# Shaping a minibinder against a ribosomal protein acetyltransferase

A tryptophan sits on a loop at this site on ribosomal-protein-alanine N-acetyltransferase from Eubacteriales, among leucines, tyrosines and charged side chains. The starting binder was an 84-residue miniprotein. All structures and outcomes here were computed, and none came from an assay.

Target sequence: MKQRNKALWQVEGLREEHIPPIAAIERACFTDPWSESALRDELNSPLARYFVCTENGEVLGYIGTRMVLDECQVANVAVSPACRREGVASFLMEAMLGFCRREGMDLVTLEVRVSNSAAQALYEKFGFQKTGIRPGYYQSPPEDAVLMSLSPEHPLRRVLPQASSRR

Starting binder: MKYFERYARARNYKSLPYQVALGMAMVEEAGILDAFLTRDQGAKAANLEKIEELAAKSPEAREALKRLIFFLDEEYGPRRRRRR

A model of the two together, with the target as the first chain:
């Protein structure tokens, strides 16, 4: 089995060569995956900002977002099943949030299935807070969404002793 | 923002979310509305610079334009809503 070397991990913007492996991760992770055509359209979208984690060109996972002015909406978060529990999701989250802080984003928002406790825990670890419920938001299968948000005053920038990474 | 609020109401945008209607009135006033109703991503990119200029005028303008752009991206963009 191929052993991961985190020192080789990079976060890249979306490129054409990423589309087939991202589509494969989509099919492996979701019952309603985005098509290659939809993913390819993201290459040309001025609103789209992708964070693609690679190791020597191999795509390990990605975060897809929409960014407008000072607001970021997370659309897709996925990690290859072959790379689970290797820290890829956390690596991507740090890259995406680091970018958001540098660009002066005031709000980062997302939706997640109420049943997806692992993803919710990950987001809470990075300072996202639950802000609401969208009934029936998901269709395959039907399920409510939890709305989660992170403010521009992320706890990682706070001065001690009030530096709570959970906020 | 009262001017754009009155303008949106006069244009009878009542079927749209309020903030979206205000954003549409603003881009119409700026002469770039038709470019926002297209699926042409290049036209959208060119208008984002103008949108940043308009958004800098007030916090209310910034909010209305954000709501408009996210709304249009969802309604007319290539993106499909997908959830984990």
């Amino acid at each position: 089995m191929k052993q991961r070397n985190k020192a080789l991990w990079q976060v890249e913007g979306l490129r054409e060569e990423h589309i087939p492996p991202i589509a494969a991760i989509e099919r492996a992770c979701f019952t309603d995956p985005w098509s290659e055509s939809a993913l390819r359209d993201e290459l040309n979208s001025p609103l789209a900002r992708y964070f693609v984690c690679t190791e020597n060109g191999e795509v390990l996972g990605y975060i897809g977002t929409r960014m407008v002015l000072d607001e970021c909406q997370v659309a897709n978060v996925a990690v290859s099943p072959a790379c689970r529990r290797e820290g890829v999701a956390s690596f991507l989250m740090e890259a995406m949030l680091g970018f958001c802080r540098r660009e002066g984003m005031d709000l980062v928002t997302l939706e997640v299935r109420v049943s997806n406790s692992a993803a919710q825990a990950l987001y809470e670890k990075f300072g996202f807070q639950k802000t609401g419920i969208r009934p029936g938001y998901y269709q395959s299968p039907p399920e409510d969404a939890v709305l989660m948000s992170l403010s521009p005053e992320h706890p990682l920038r706070r001065v001690l002793p009030q530096a709570s990474s959970r906020r | 923002m009262k001017y754009f609020e009155r303008y949106a109401r006069a244009r009878n945008y009542k079927s749209l979310p309020y903030q979206v209607a205000l954003g549409m009135a603003m881009v119409e006033e700026a002469g770039i509305l038709d470019a926002f109703l297209t699926r042409d991503q290049g036209a959208k990119a060119a208008n984002l610079e103008k949108i940043e200029e308009l958004a800098a005028k007030s916090p209310e303008a910034r909010e209305a334009l954000k709501r408009l752009i996210f709304f249009l991206d969802e309604e007319y963009g290539p993106r499909r809503r997908r959830r984990r």

The binder met the target through its fourth and fifth helices and an arginine-rich tail. Every mutation below was in the binder.

## Round 1

Glu52, which rested on target Leu69, went to Phe, and Arg83, which grazed target Phe30, went to Ser. The pair was predicted to be neutral. Phe52 reached target Val68 as well as Leu69, and Ser83 hydrogen-bonded to target Tyr123. Binder Ala55 left Leu69, perhaps offsetting these gains. The starting design stayed.

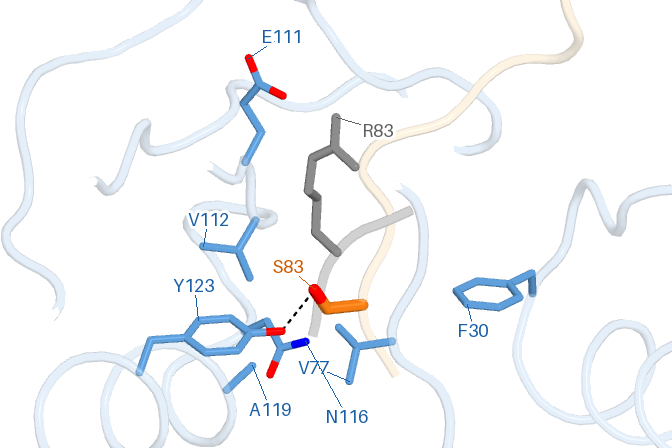
Arg83 to Ser near target Phe30 and Tyr123, with the old side chain gray, the new one orange and target residues blue. Throughout, dashed lines are the polar contacts of just the one model drawn; only those that persist from model to model count as bonds in the text.

## Round 2

Leu48 to Thr replaced a side chain lying on target Pro46 and Leu47. Lys66 to His replaced one that touched target Leu69 and formed salt bridges with Asp70 and Glu71. Predicted binding fell sharply, and no reliable pose emerged. Threonine offers less hydrophobic surface and histidine is short and mostly uncharged, so either could have been responsible.

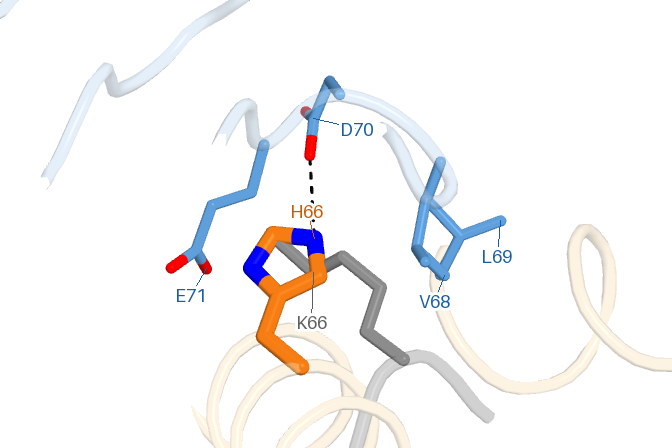
Lys66 to His beside target Leu69, Asp70 and Glu71.

## Round 3

Ala45, against target Pro46, became Leu, while Arg84, brushing target Phe30 and Tyr138, became Glu. By the model, binding was about as likely as before. Leu45 kept the proline contact without finding another, and Glu84 settled on Phe30. Neither was kept.

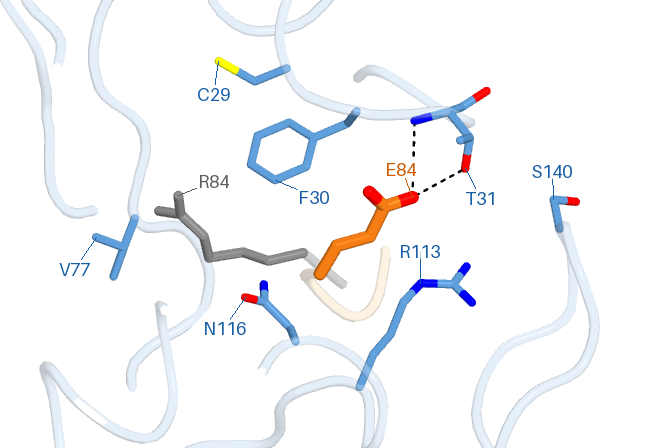
Arg84 to Glu near target Phe30 and Arg113.

## Round 4

This round changed Glu52 to Leu, at target Leu69, and Arg79 to Tyr, at target Trp34 and Ala75. The combination was predicted to be deleterious. Tyr79 added contacts with target Glu42 and Arg66, but Leu52 only skimmed Leu69 and binder Ala55 lost it. The looser helix contact or the missing tail charge may have outweighed the additions.

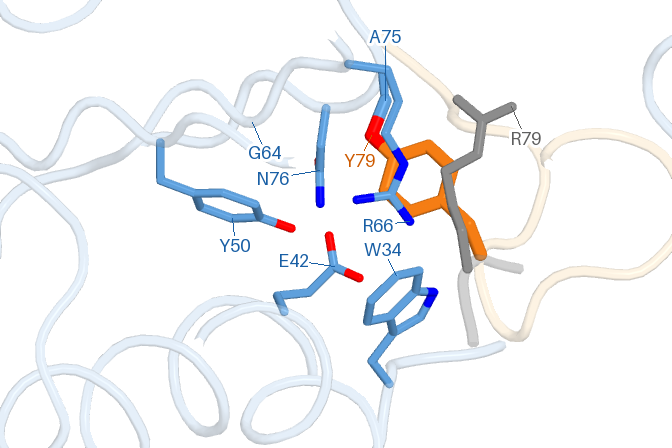
Arg79 to Tyr among target Trp34, Glu42, Arg66 and Ala75.

## Round 5

The mutations were Ile51 to Val, Ala55 to Leu, Arg79 to His and Arg81 to Leu. Ile51 had no lasting contact, whereas Ala55 touched target Leu69, Arg79 target Trp34 and Ala75, and Arg81 target Tyr137. The variant was much less likely to bind, by the model. Leu55 lost Leu69, the new tail residues scarcely reached their aromatic partners, and binder Ala45 and Leu48 left target Pro46. Both helix and tail seemed to have loosened.

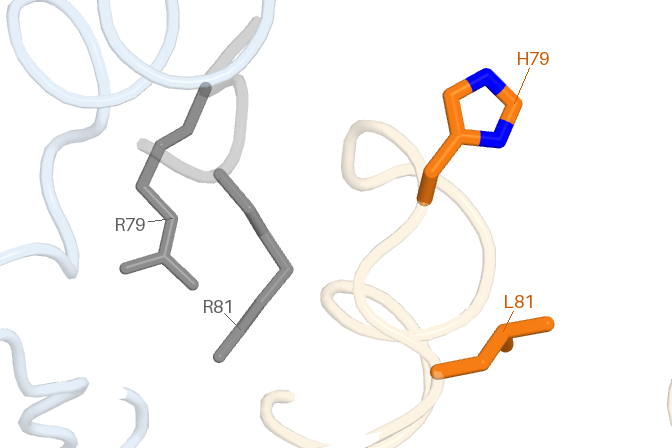
Arg79 to His and Arg81 to Leu, with no target residue close enough to draw.

## Round 6

Glu52, on target Leu69, was changed to Asp. Asp73, which touched target Leu47 and formed a salt bridge with target Arg66, was changed to Asn. These mutations were predicted to diminish binding. The pose shifted, Asp52 barely reached Leu69, and Asn73 retained only Leu47. An uncharged amide cannot form the salt bridge, a plausible part of the cost.

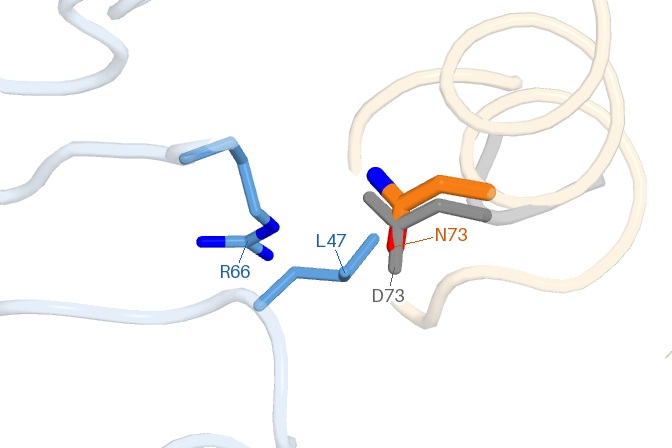
Asp73 to Asn beside target Leu47 and Arg66.

## Round 7

Leu65 to Gln, Ile69 to Lys, Arg81 to Met and Arg84 to Leu came together. Leu65 had no stable partner, Ile69 nestled against target Leu47 and Val68, Arg81 lay on target Tyr137, and Arg84 grazed target Phe30. The set was predicted to be strongly deleterious, with no dependable pose. Putting a charge against hydrophobic residues was one likely cause, though no mutation was tested alone.

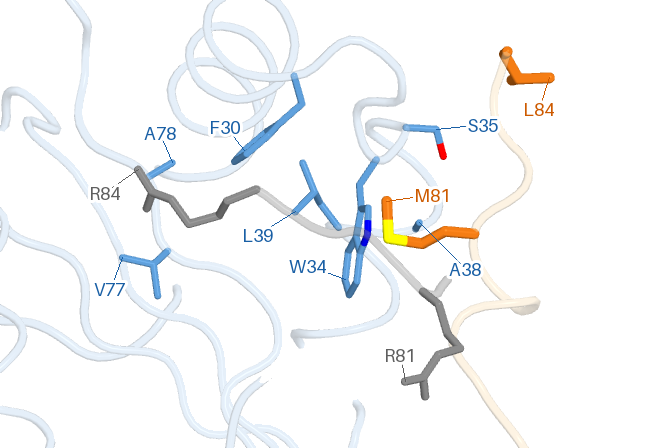
Arg84 to Leu and Arg81 to Met, overlaid on the earlier pose near target Phe30 and Trp34.

## Round 8

Binder Lys66, paired with target Asp70 and Glu71, became Arg. Phe70, against target Arg66, Val68, Glu71 and Gln73, became Leu. In the tail, Arg81, on target Tyr137, became Val, and the loosely placed Arg84 became Asp. The model made binding far less likely and could not place the binder with confidence. Losing the broad ring or the tail's positive charges might explain this.

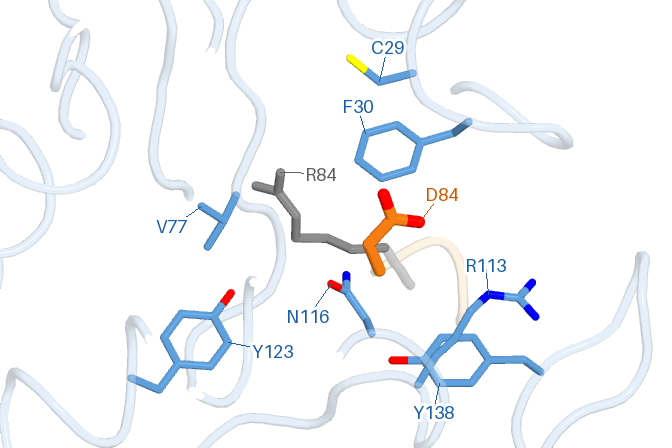
Arg84 to Asp near target Phe30, Arg113 and Tyr138.

## Round 9

Phe70 to His altered the ring lying across target Arg66, Val68, Glu71 and Gln73, and Arg80 to Ser removed a glancing contact with target Trp34. The pair was predicted to diminish binding greatly, again without a trustworthy pose. Together with round 8, this suggested that position 70 needed a large nonpolar ring, although both replacements had company.

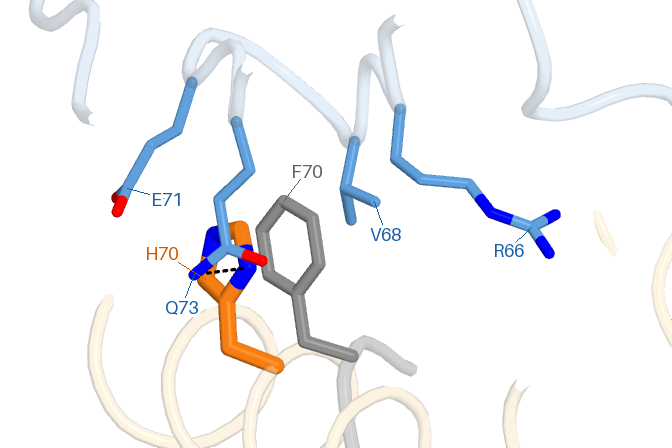
Phe70 to His beside target Arg66, Val68, Glu71 and Gln73.

## Round 10

Thr38 to Ser and Ile51 to Val each shortened a side chain with no lasting target contact. They were predicted to be beneficial, and this became the best design so far. Ser38 remained uninvolved, while Val51 met target Leu69. The smaller residue may have let the helix seat better, but it had made no such contact alongside the other mutations of round 5.

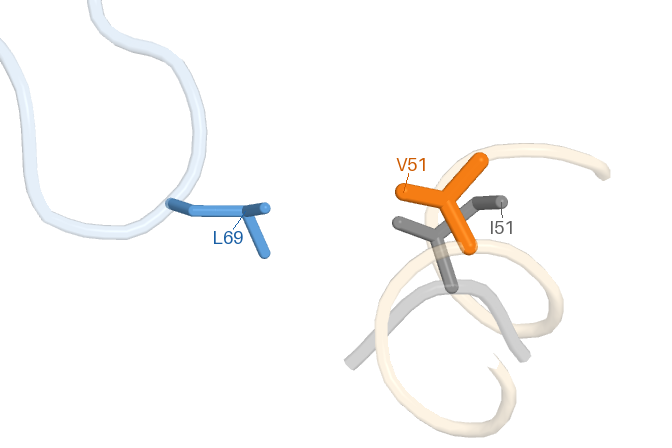
Ile51 to Val beside target Leu69.

## Round 11

In the new design, Arg82 touched target Ala75 and Arg83 touched target Phe30. They became Lys and Tyr, respectively. Predicted binding was essentially unchanged, and neither was retained. Lys82 formed a salt bridge with target Glu111, and Tyr83 hydrogen-bonded to target Arg113 and the Val77 backbone. The contacts did not explain the lack of gain.

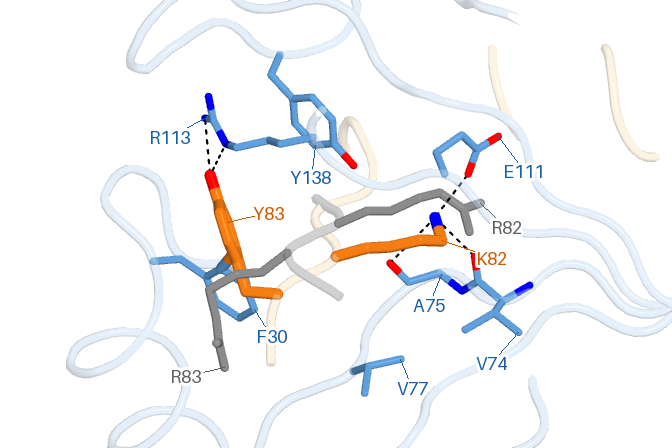
Arg82 to Lys and Arg83 to Tyr near target Ala75, Val77, Glu111 and Arg113.

## Round 12

Val51 and Ala55, both on target Leu69, became Trp, as did Glu74, which was paired with target Arg134. Arg80, touching target Trp34, Ala75 and Gln73, became Ile. Binding was much less likely, by the model. Trp55 kept Leu69, Trp74 found target Arg66 and Gln73, and Ile80 held only Trp34. Trp51 had no steady contact, and binder Leu48 left target Pro46 and Leu47 as the pose moved. The bulky rings may have displaced the helix.

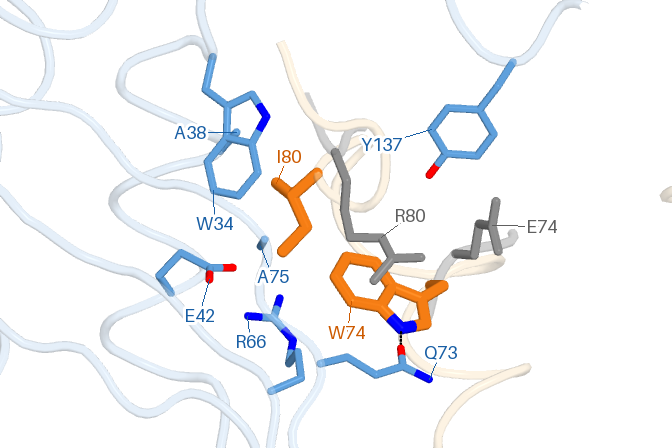
Glu74 to Trp and Arg80 to Ile near target Trp34, Arg66 and Gln73.

## Round 13

The mutations were Lys44 to Phe, Leu48 to Trp, Lys57 to Arg and Pro78 to Trp. Lys44 had touched target Pro46, Leu48 both Pro46 and Leu47, and Pro78 target Trp34, while Lys57 had no regular partner. The set was predicted to boost binding and became the best design so far.

In a shifted pose, Phe44 covered Pro46 and Leu47, and Trp48 lay on Leu47. Arg57 stayed uninvolved, and Trp78 only brushed target Glu42 and Arg66. Binder Gln41 gained a hydrogen bond to target Ser45 and binder Arg79 a salt bridge to target Glu111, although Glu74 lost its own. Aromatic cover of the hydrophobic loop probably helped.

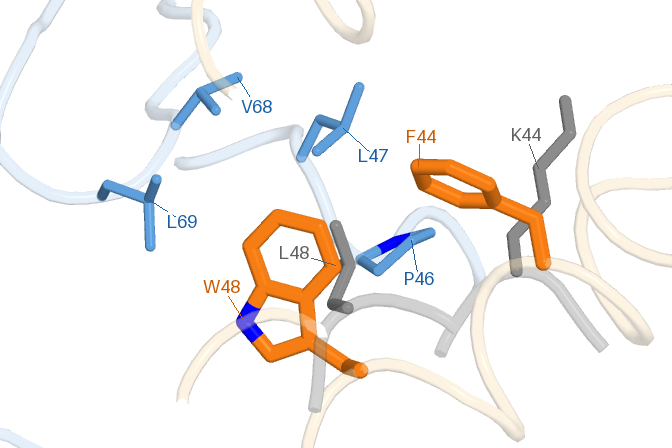
Leu48 to Trp and Lys44 to Phe near target Pro46 and Leu47.

## Round 14

Asn12 to Gly and Ser15 to Lys lay outside the interface. They accompanied Gln41 to Glu, at the hydrogen bond to target Ser45, and Trp78 to Pro, near target Glu42 and Arg66. This set was predicted to be deleterious. Glu41 lost the hydrogen bond, Pro78 returned to target Trp34, and binder Arg79 and Arg81 lost their salt bridges to target Glu111. Those polar losses may explain the decline.

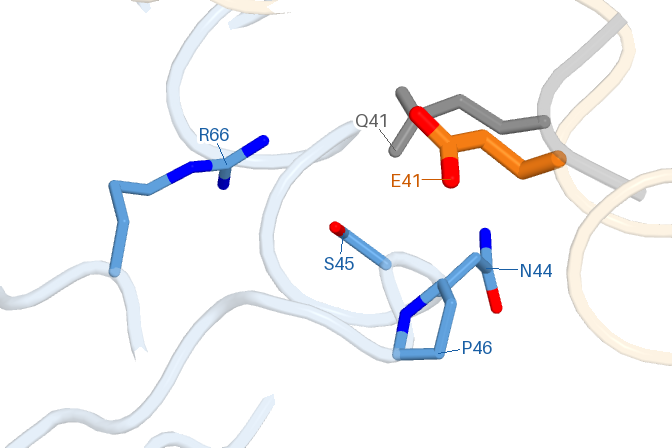
Gln41 to Glu near target Asn44, Ser45 and Pro46.

## Round 15

Phe44 to Lys and Trp48 to Leu restored the original residues facing target Pro46 and Leu47. Predicted binding dropped steeply. Lys44 had no stable contact, Leu48 touched only Pro46, and binder Gln41 left target Ser45. The aromatic pair apparently anchored this helix, though their separate contributions remained unknown.

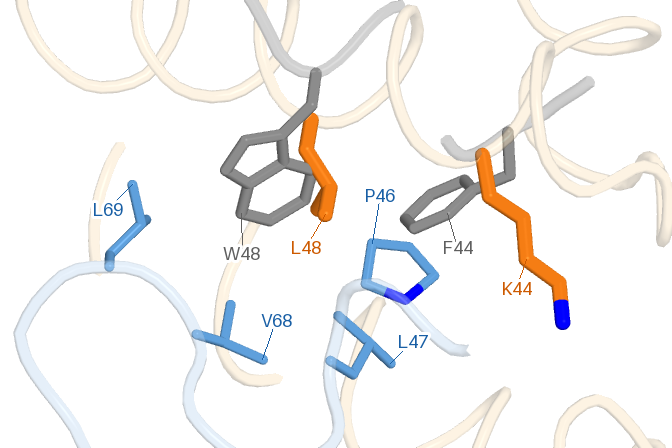
Trp48 to Leu and Phe44 to Lys near target Pro46 and Leu47.

## Round 16

Leu37, with no lasting target contact, became Ala, and Trp78, skimming target Glu42 and Arg66, became Pro. The pair was predicted to diminish binding. Pro78 made only faint contacts, and, as in round 14, binder Arg80 left target Ala38 and Arg81 left target Glu111. Trp78 may have helped position the tail, but it was never changed alone.

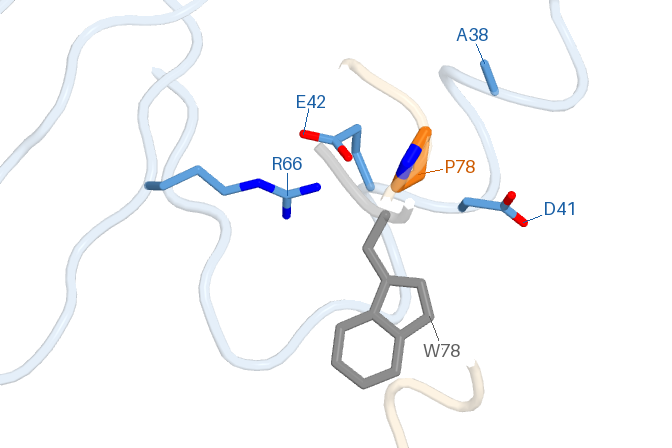
Trp78 to Pro near target Ala38, Glu42 and Arg66.

## What this target wants from a binder

The overall best came from round 13 and carried Ser38, Phe44, Trp48, Val51, Arg57 and Trp78. It had a confidently modelled interface and was predicted to bind far better than the start.

Final binder: MKYFERYARARNYKSLPYQVALGMAMVEEAGILDAFLSRDQGAFAANWEKVEELAARSPEAREALKRLIFFLDEEYGWRRRRRR

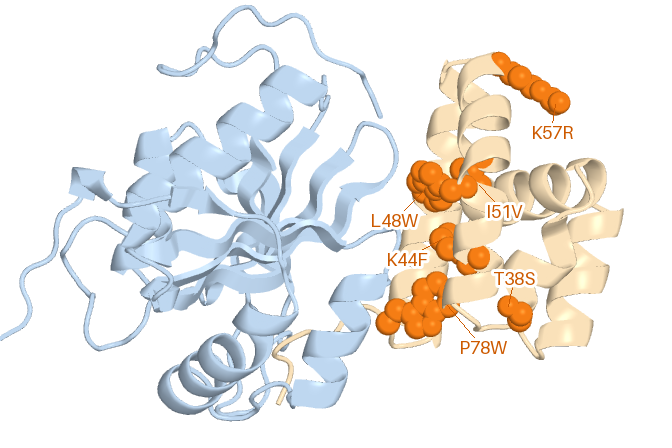
The final complex, with the target pale blue, the binder pale orange and the mutated side chains as orange spheres.

The predictions favored aromatic residues at binder positions 44 and 48 over target Pro46 and Leu47, with Gln41 hydrogen-bonding to target Ser45. They favored small residues at 51 and 55, near target Leu69, with hydrophobic Ile69 and Phe70 against target Val68. Around this core, binder Arg62, Lys66 and Arg67 complemented target Asp70 and Glu71, and binder Asp73 paired with target Arg66. In the tail, following Trp78, arginines reached target Glu111, Glu26 and Trp34, while positions 82 to 84 tolerated some change.

The predictions argued against bulk at 51 and 55, polar replacements at 69 and 70, and removing the charges at 66, 73 or 79 to 81. Because mutations always came in groups, these preferences remain inferences.